Designing a nanobody against cytidine deaminase

The target is a cytidine deaminase from Bacteroidota.

Target sequence: MAKKITQQVEAELFDISELSTVEKSLVDHAISAVENAYAPYSNFHVGAAVLLNNGEVVKGSNQENAAYPSGLCAERVAIFSAGANYPSEQVKMIAIAAKPKDARDFVMASSCGNCRQAMMEYESKQDEPIQLLFVRPNNEILKTTVGDLLPFGFDSKSLKGA

Starting nanobody, numbered sequentially along the chain: QVQLVETGGGLVQPGGSLRLSCTASGFAVADSDMYWVRQAPGKGLEWLSGIDSLLGLKSYARSVKGRFTISRDNAKNTLYLQMNSLQPDDTAVYFCVKISGFGFFGPLRKYWGQGTQVTVSS

Computed backbone of the complex, before any changes:
């Protein structure tokens, strides 16, 4: 007889005016990073900003390639750079902003599975969840965690038996 | 092979209503961020409405809020746009868009339908 296993996930919807100064600053960094995207093939620009426990902010933007697998999403550009440059720091928060090239409005772009799994590796390495901020239209921010994006994800505990 | 097929466009008088449908294949609409955009003659693309893959949260551009309603039917794998109180400046080609995908640093897999024409004219 099969047993059903369930897991609840949570997200909160904020107006940008309800964010803390730190959260607003990180969102602004992600928005700024959108301008550095290299997206000649899709014309869809994504920026990400990673906040570390030491206060450093590491930015990324999507970098497209004609050979599709050689490109990298904004989230992975930012988080891999953070890991490489600050290997002993924990990741506190990640902000993500996206829009079509030359568009006035930001739209929500949920991270893809590869980006979620890459961020999950960093969350699984530390005791505190990684907070995620997604920029949405109309000055809204969706706040959640990496674990809430990938509730049945693979991590090192799966390899070690916890 | 992701495909999106829009239907339901046509000619309608000012104040009228239309319901657009976008039938998806090759992916589940519930698992993707889905959007409606339009392009009026001689104008750029205008984002209208979206429904996200996380919680199904809906959003609307100010120009259509209160008149347009986005919805989806996961069993039919179909996204809808109910458009009420249509006016001549709503005349455009309407597109359904899926954003996300693997390897998307080639054309970011903004998968588009072919579009459906909506004309509002008396």
């Amino acid at each position: 007889m099969a047993k059903k296993i369930t897991q609840q996930v949570e997200a909160e919807l904020f107006d940008i005016s309800e964010l803390s100064t730190v959260e607003k600053s990180l969102v602004d960094h992600a928005i700024s990073a959108v301008e550095n995207a290299y997206a000649p093939y899709s014309n869809f620009h994504v920026g990400a900003a990673v906040l570390l426990n030491n206060g450093e902010v590491v930015k990324g933007s999507n970098q497209e390639n004609a050979a599709y697998p050689s490109g990298l999403c904004a989230e992975r550009v930012a988080i891999f750079s953070a890991g490489a440059n600050y290997p002993s720091e924990q990741v506190k928060m990640i902000a993500i902003a996206a829009k079509p090239k030359d568009a006035r409005d930001f739209v929500m772009a949920s991270s893809c599975g590869n980006c979620r799994q890459a961020m999950m590796e960093y969350e699984s390495k530390q005791d505190e969840p990684i907070q995620l901020l997604f920029v949405r239209p109309n000055n809204e921010i969706l706040k959640t965690t990496v674990g809430d994006l990938l509730p049945f994800g693979f991590d090192s505990k799966s390899l070690k038996g916890a | 092979q992701v495909q999106l097929v829009e239907t339901g466009g046509g000619l309608v008088q000012p104040g009228g209503s239309l319901r657009l449908s976008c039938t998806a294949s090759g992916f589940a609409v519930a698992d993707s961020d889905m959007y409606w955009v339009r392009q009026a003659p001689g104008k750029g693309l205008e984002w209208l409405s979206g429904i996200d893959s996380l919680l199904g949260l809906k959003s609307y551009a100010r120009s259509v809020k209160g008149r347009f309603t986005i919805s989806r039917d996961n069993a039919k794998n179909t996204l809808y746009l109910q458009m009420n109180s249509l006016q001549p400046d709503d005349t455009a080609v309407y597109f359904c868009v899926k954003i996300s995908g693997f390897g998307f640093f080639g054309p970011l897999r903004k998968y588009w339908g072919q579009g459906t024409q909506v004309t509002v004219s008396s």

Every structure and outcome here comes from computational prediction, and none rests on a binding measurement.

Problem: The starting nanobody cannot be placed reliably on the target, so its contacts are unknown. What does Leu108→Ile in its CDR3 loop do?

Solution: Predicted affinity holds level, and the starting design stays. The binding mode remains uncertain, suggesting that rearranging this small hydrophobic side chain is not enough to settle it.

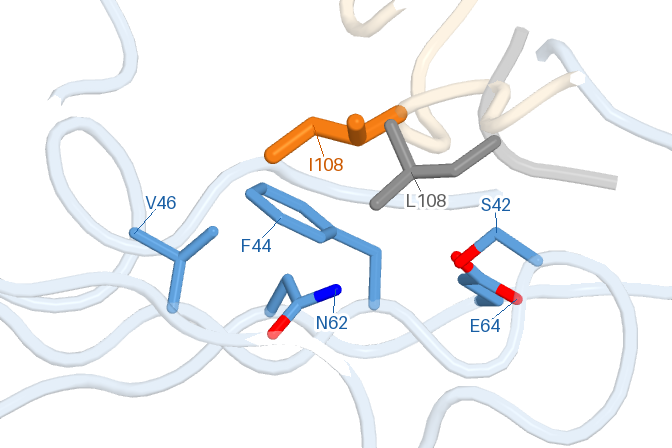
Binder Leu108→Ile, old side chain in gray and new in orange, with target Ser42, Phe44 and Val46 in blue. Each close-up shows one of several predicted models, with close polar atoms joined by dashes; the description keeps to bonds found in a majority of the models.

Problem: Binder Pro107, also in CDR3, has no known partners either. How does Pro107→Phe compare with the start?

Solution: The mutation is predicted to be tolerated, without gain, and is not kept. The aromatic ring offers more surface for packing, but no dependable placement emerges.

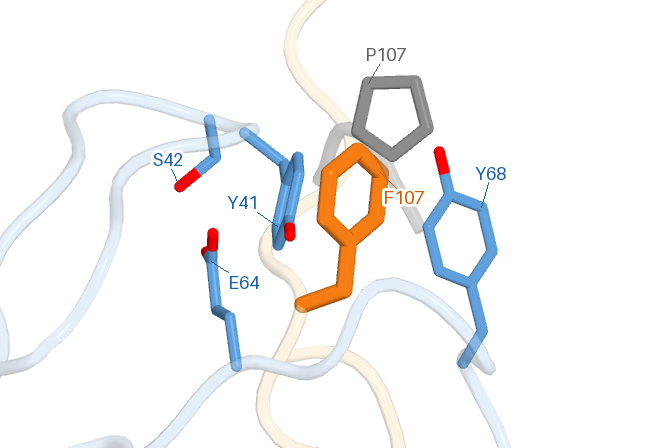
Binder Pro107→Phe with target Tyr41, Glu64 and Tyr68, the old binder overlaid on the new pose.

Problem: One mutant combines Asp33→Gln in CDR1 with Gly106→Arg and Leu108→Tyr in CDR3, all at positions without established contacts. How does it fare?

Solution: It underperforms the start in silico and is dropped. Its position on the target is still unresolved, so contacts cannot explain the decline.

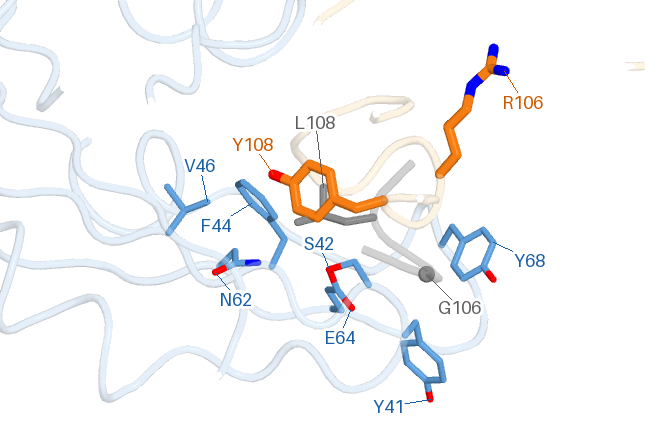
Binder Leu108→Tyr and Gly106→Arg with target Phe44, Glu64 and Tyr68.

Problem: Asp52→Phe exchanges a CDR2 carboxylate, its partners unknown, for an aromatic ring. What happens?

Solution: Predicted affinity falls, and the aspartate stays. With no trustworthy complex for either design, the cause is unclear.

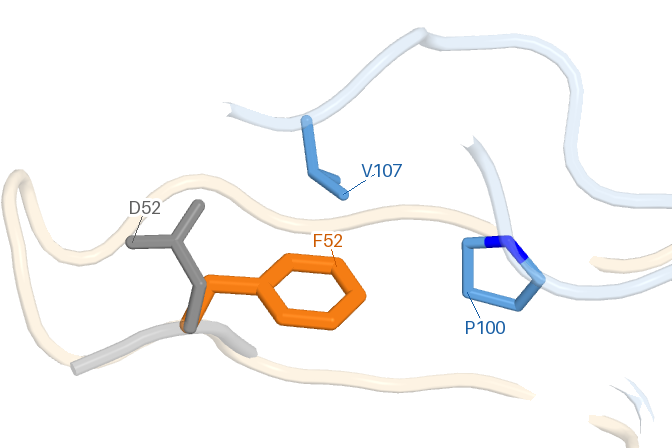
Binder Asp52→Phe with target Pro100 and Val107, the old binder overlaid on the new pose.

Problem: Nearby in CDR2, Leu55 likewise has no assignable contacts. What does Leu55→Phe do?

Solution: Predicted affinity rises, and this mutant becomes the best design so far. The nanobody now takes a defined position, with Phe55 against target Ala11 and Leu142. The broad, flat ring probably covers this nonpolar patch, where a loop meets a strand, better than leucine can.

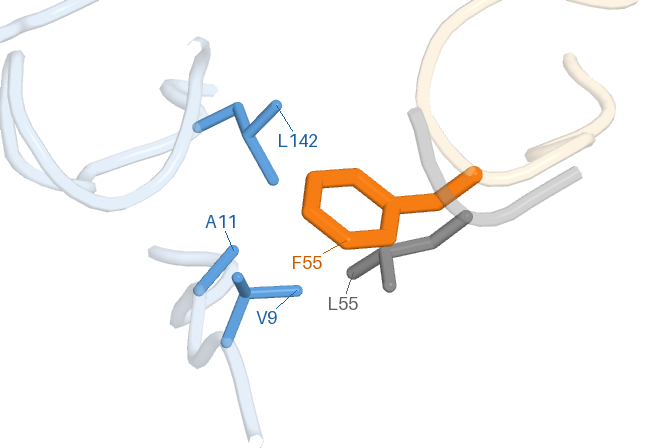
Binder Leu55→Phe with target Val9, Ala11 and Leu142.

Problem: With Phe55 carried forward, binder Gly106 in CDR3 just grazes target Tyr68. What follows from Gly106→Leu?

Solution: The mutant matches the best design so far in silico and is not adopted. Leu106 rests against target Tyr68, but binder Pro107 loses its packing with target Glu64. The gain and the loss may cancel.

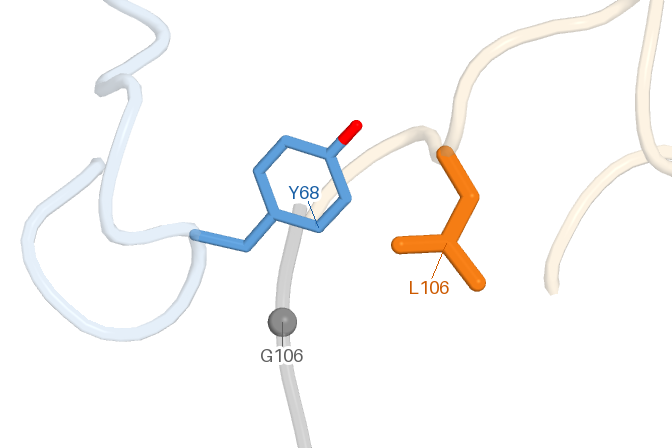
Binder Gly106→Leu with target Tyr68, the old binder overlaid on the new pose.

Problem: In the Phe55 design, binder Leu108 lies against target Phe44 and Val46, and its backbone hydrogen-bonds to target Ser42. What does Leu108→Ile do in this setting?

Solution: Predicted affinity is essentially unchanged, so leucine stays. Ile108 contacts target Ser42 and Phe44, without the hydrogen bond or the Val46 contact. The two isomers seem to suit this partly nonpolar surface about equally.

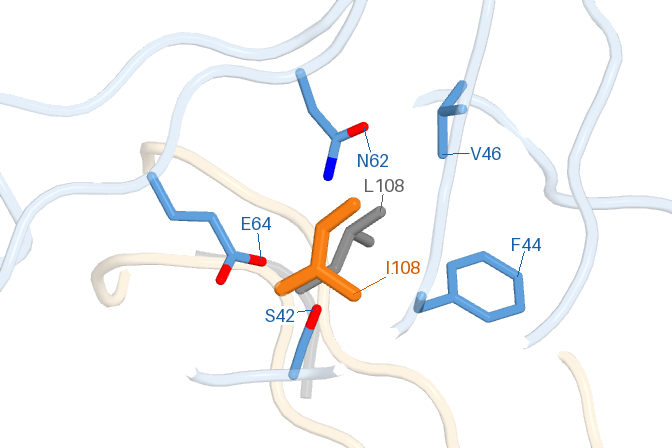
Binder Leu108→Ile with target Ser42, Phe44 and Val46.

Problem: Binder Ser53 in CDR2 hydrogen-bonds to target Ser110. What is the effect of lengthening it through Ser53→Gln?

Solution: The mutation is predicted to be neutral and is left behind. Gln53 hydrogen-bonds to Arg116 on a target helix instead, apparently trading one polar contact for another of similar worth.

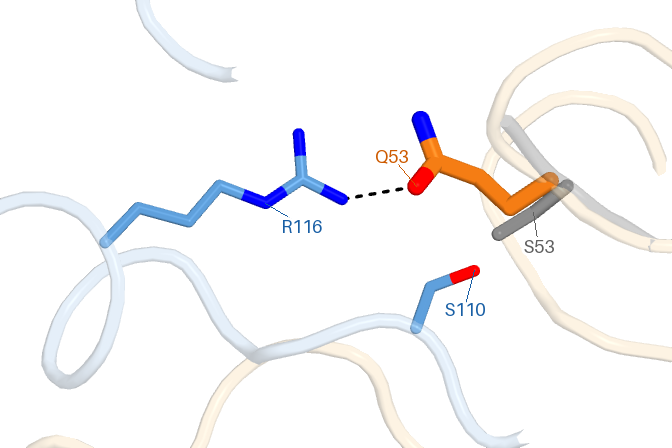
Binder Ser53→Gln with target Ser110 and Arg116.

Problem: In CDR2, Leu54 nestles among target Met108, Ser110, Phe134 and Leu149, and Ser59 meets target Pro137. In CDR3, Phe104 brushes target Asn114. How does a mutant with Leu54→Lys, Ser59→Asp and Phe104→Met compare?

Solution: Predicted affinity falls sharply, and the mutant is discarded. It no longer has a credible binding mode. Putting a charged lysine into a largely hydrophobic pocket is a plausible cause, though the other mutations may contribute.

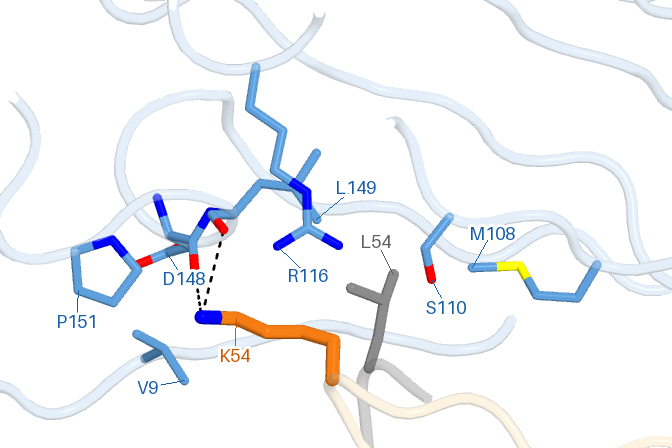
Binder Leu54→Lys with target Met108, Ser110 and Leu149.

Problem: Binder Gly103 and Phe104 both skim target Asn114, while binder Leu108 engages target Ser42, Phe44 and Val46. What comes of combining Gly103→His, Phe104→Trp and Leu108→Ser in CDR3?

Solution: The set is predicted to be tolerated, and the best design so far stands. His103 only grazes target Cys112 and Asn114, Trp104 remains marginal at Asn114, and Ser108 makes faint contact with target Ser42 and Glu64. Binder Pro107 also parts from that glutamate. The contacts do not explain why the lost packing costs so little.

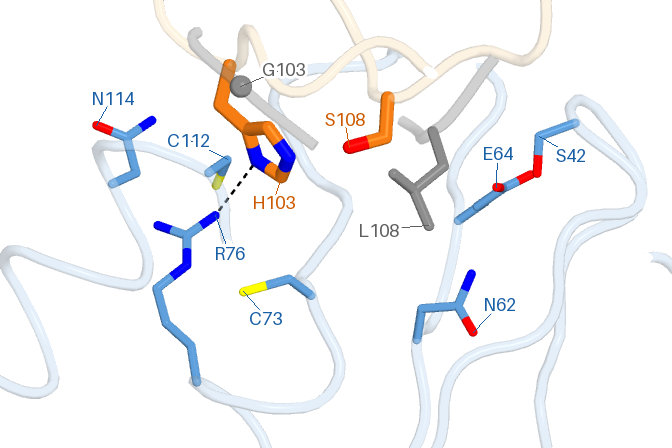
Binder Leu108→Ser and Gly103→His with target Ser42, Glu64, Cys112 and Asn114.

Problem: Tyr35 in CDR1 leans on target Val107 and hydrogen-bonds to the backbone of target Met108. Leu57 in CDR2 contacts target Leu13 and Arg136, and binder Gly103 lies at the edge of target Asn114. What do Tyr35→Ser, Leu57→Asp and Gly103→Ser do together?

Solution: They are predicted to destabilize the complex severely and are rejected. The nanobody can no longer be placed with confidence. Serine is probably too short to stand in for tyrosine, and aspartate may sit badly beside target Leu13, but these effects cannot be separated.

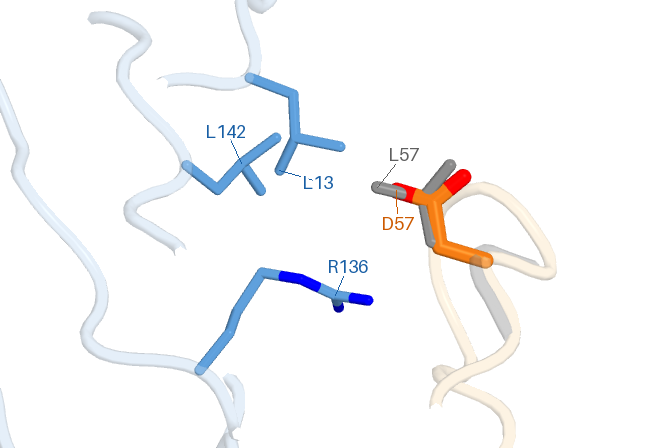
Binder Leu57→Asp with target Leu13, Arg136 and Leu142, the mutant overlaid on the earlier design's pose.

Problem: Binder Ser59 in CDR2 sits against target Pro137. How does Ser59→Trp fare?

Solution: It outperforms the Phe55 design in silico by a wide margin and becomes the best design so far. Trp59 keeps the Pro137 contact and also reaches target Val107. Binder Trp47, in the framework, moves from target Pro137 to Pro100, and binder Leu57 picks up target Leu142. The large indole likely bridges nonpolar surfaces that serine cannot span, helping nearby residues settle.

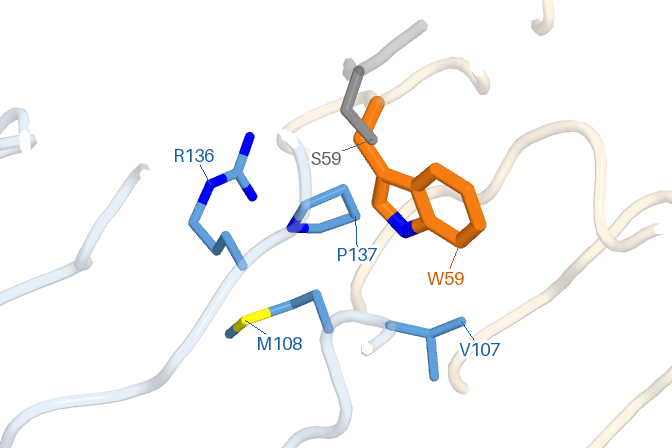
Binder Ser59→Trp with target Val107, Met108, Arg136 and Pro137.

Problem: In the design carrying Phe55 and Trp59, Asp33 of CDR1 fits against target Ala109 and Ser110, hydrogen-bonding to both the backbone and side chain of that serine. What does Asp33→Ser do?

Solution: This single mutation is predicted to be highly damaging, so aspartate is retained. Ser33 makes no lasting contact with the target. The carboxylate probably anchors this target loop by accepting hydrogen bonds that a shorter, neutral side chain cannot reach.

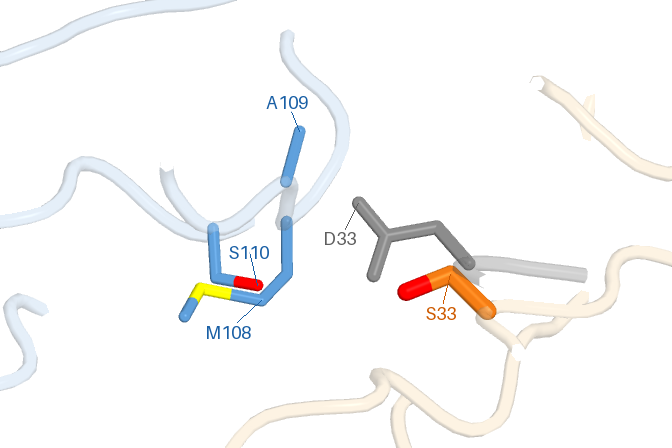
Binder Asp33→Ser with target Met108, Ala109 and Ser110.

Problem: In CDR3, Phe104 now lightly touches target Arg76 and Asn114, Leu108 rests on target Phe44, and Lys110 hydrogen-bonds to the backbone of target Ser42. What results from Phe104→Leu, Leu108→Ile and Lys110→Ser?

Solution: Predicted affinity rises, and all three mutations enter the best design so far. Leu104 only skims target Asn114, while Ile108 meets both target Phe44 and Val46. Binder Ser110 preserves the hydrogen bond to target Ser42 and also packs against it, and framework Arg62 gains a hydrogen bond to target Asn138. A closer CDR3 fit may be responsible, but no single mutation can be credited, and Leu108→Ile alone is neutral in the earlier designs.

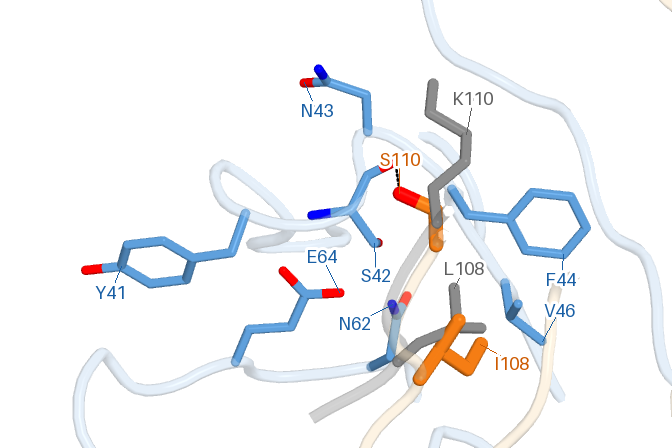
Binder Leu108→Ile and Lys110→Ser with target Ser42, Phe44 and Val46.

Problem: In this updated CDR3, Pro107 lies against target Tyr68 and Gly71. What is the effect of Pro107→Thr?

Solution: The mutant underperforms in silico, and proline stays. Thr107 keeps target Tyr68 but exchanges Gly71 for Glu64, while binder Trp47 gains target Ala103. Proline's ring may fit this spot more snugly, or hold the loop in a useful shape.

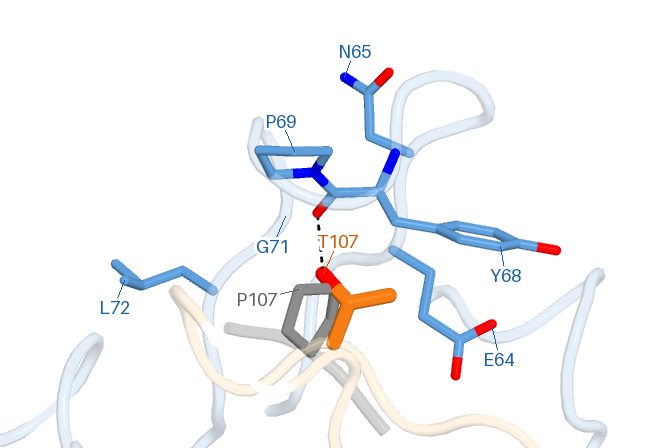
Binder Pro107→Thr with target Glu64, Tyr68 and Gly71.

Problem: Binder Tyr35 engages target Val107 and the Met108 backbone, binder Ile108 covers target Phe44 and Val46, and binder Arg109 lies along target Tyr68. How does a mutant with Tyr35→Asn, Ile108→Leu and Arg109→Gln compare?

Solution: Predicted affinity falls steeply, and none of the mutations is kept. Asn35 retains the hydrogen bond and packs against target Met108 rather than Val107, but binder Leu108 and Gln109 have no persistent partners. The nanobody shifts: its Trp47 leaves target Phe44 and Pro100 for Pro137, its Trp59 gains target Leu13 and Met108, and its Leu54 loses target Phe134. Since leucine serves at binder position 108 in earlier designs, losing the tyrosine or arginine seems the likelier cause, though neither is tested alone.

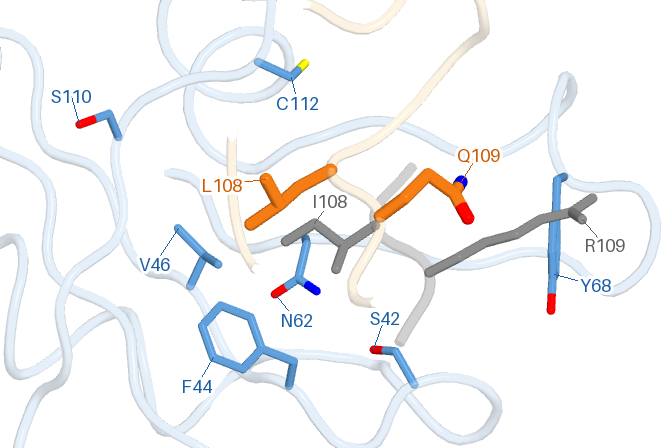
Binder Ile108→Leu and Arg109→Gln with target Phe44, Val46 and Tyr68.

The best design overall carries Leu55→Phe, Ser59→Trp, Phe104→Leu, Leu108→Ile and Lys110→Ser. It far outperforms the start in silico, and its interface is predicted with moderate confidence.

Final nanobody: QVQLVETGGGLVQPGGSLRLSCTASGFAVADSDMYWVRQAPGKGLEWLSGIDSLFGLKWYARSVKGRFTISRDNAKNTLYLQMNSLQPDDTAVYFCVKISGFGLFGPIRSYWGQGTQVTVSS

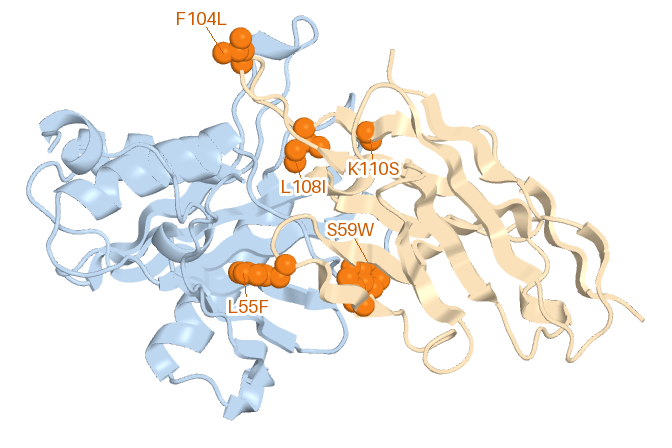
The final complex, with the target in pale blue, the binder in pale orange and side chains that differ from the start as orange spheres.

Against this target, the predictions favor large hydrophobic side chains in CDR2. The clearest evidence is for aromatic rings at binder position 55, facing target Val9, Ala11 and Leu142, and at position 59, spanning target Val107 and Pro137. Binder Leu54 and Leu57 extend this nonpolar surface. In CDR1, the predictions strongly favor Asp33 as a hydrogen-bonding partner for target Ser110, with less direct support for Tyr35 against target Val107 and the Met108 backbone.

In CDR3, the favored arrangement places Pro107 and Arg109 against target Tyr68, Ile108 against target Phe44 and Val46, and a small polar Ser110 beside target Ser42, although only the proline is supported by a single mutation. Extra bulk at binder positions 53, 103, 104 and 106 brings no predicted gain in the mutants tried. The predictions argue against shortening binder Asp33 or replacing binder Pro107 with threonine and, more tentatively, against phenylalanine at binder position 52, charges at 54, 57 or 59, and smaller side chains at 35 or 109.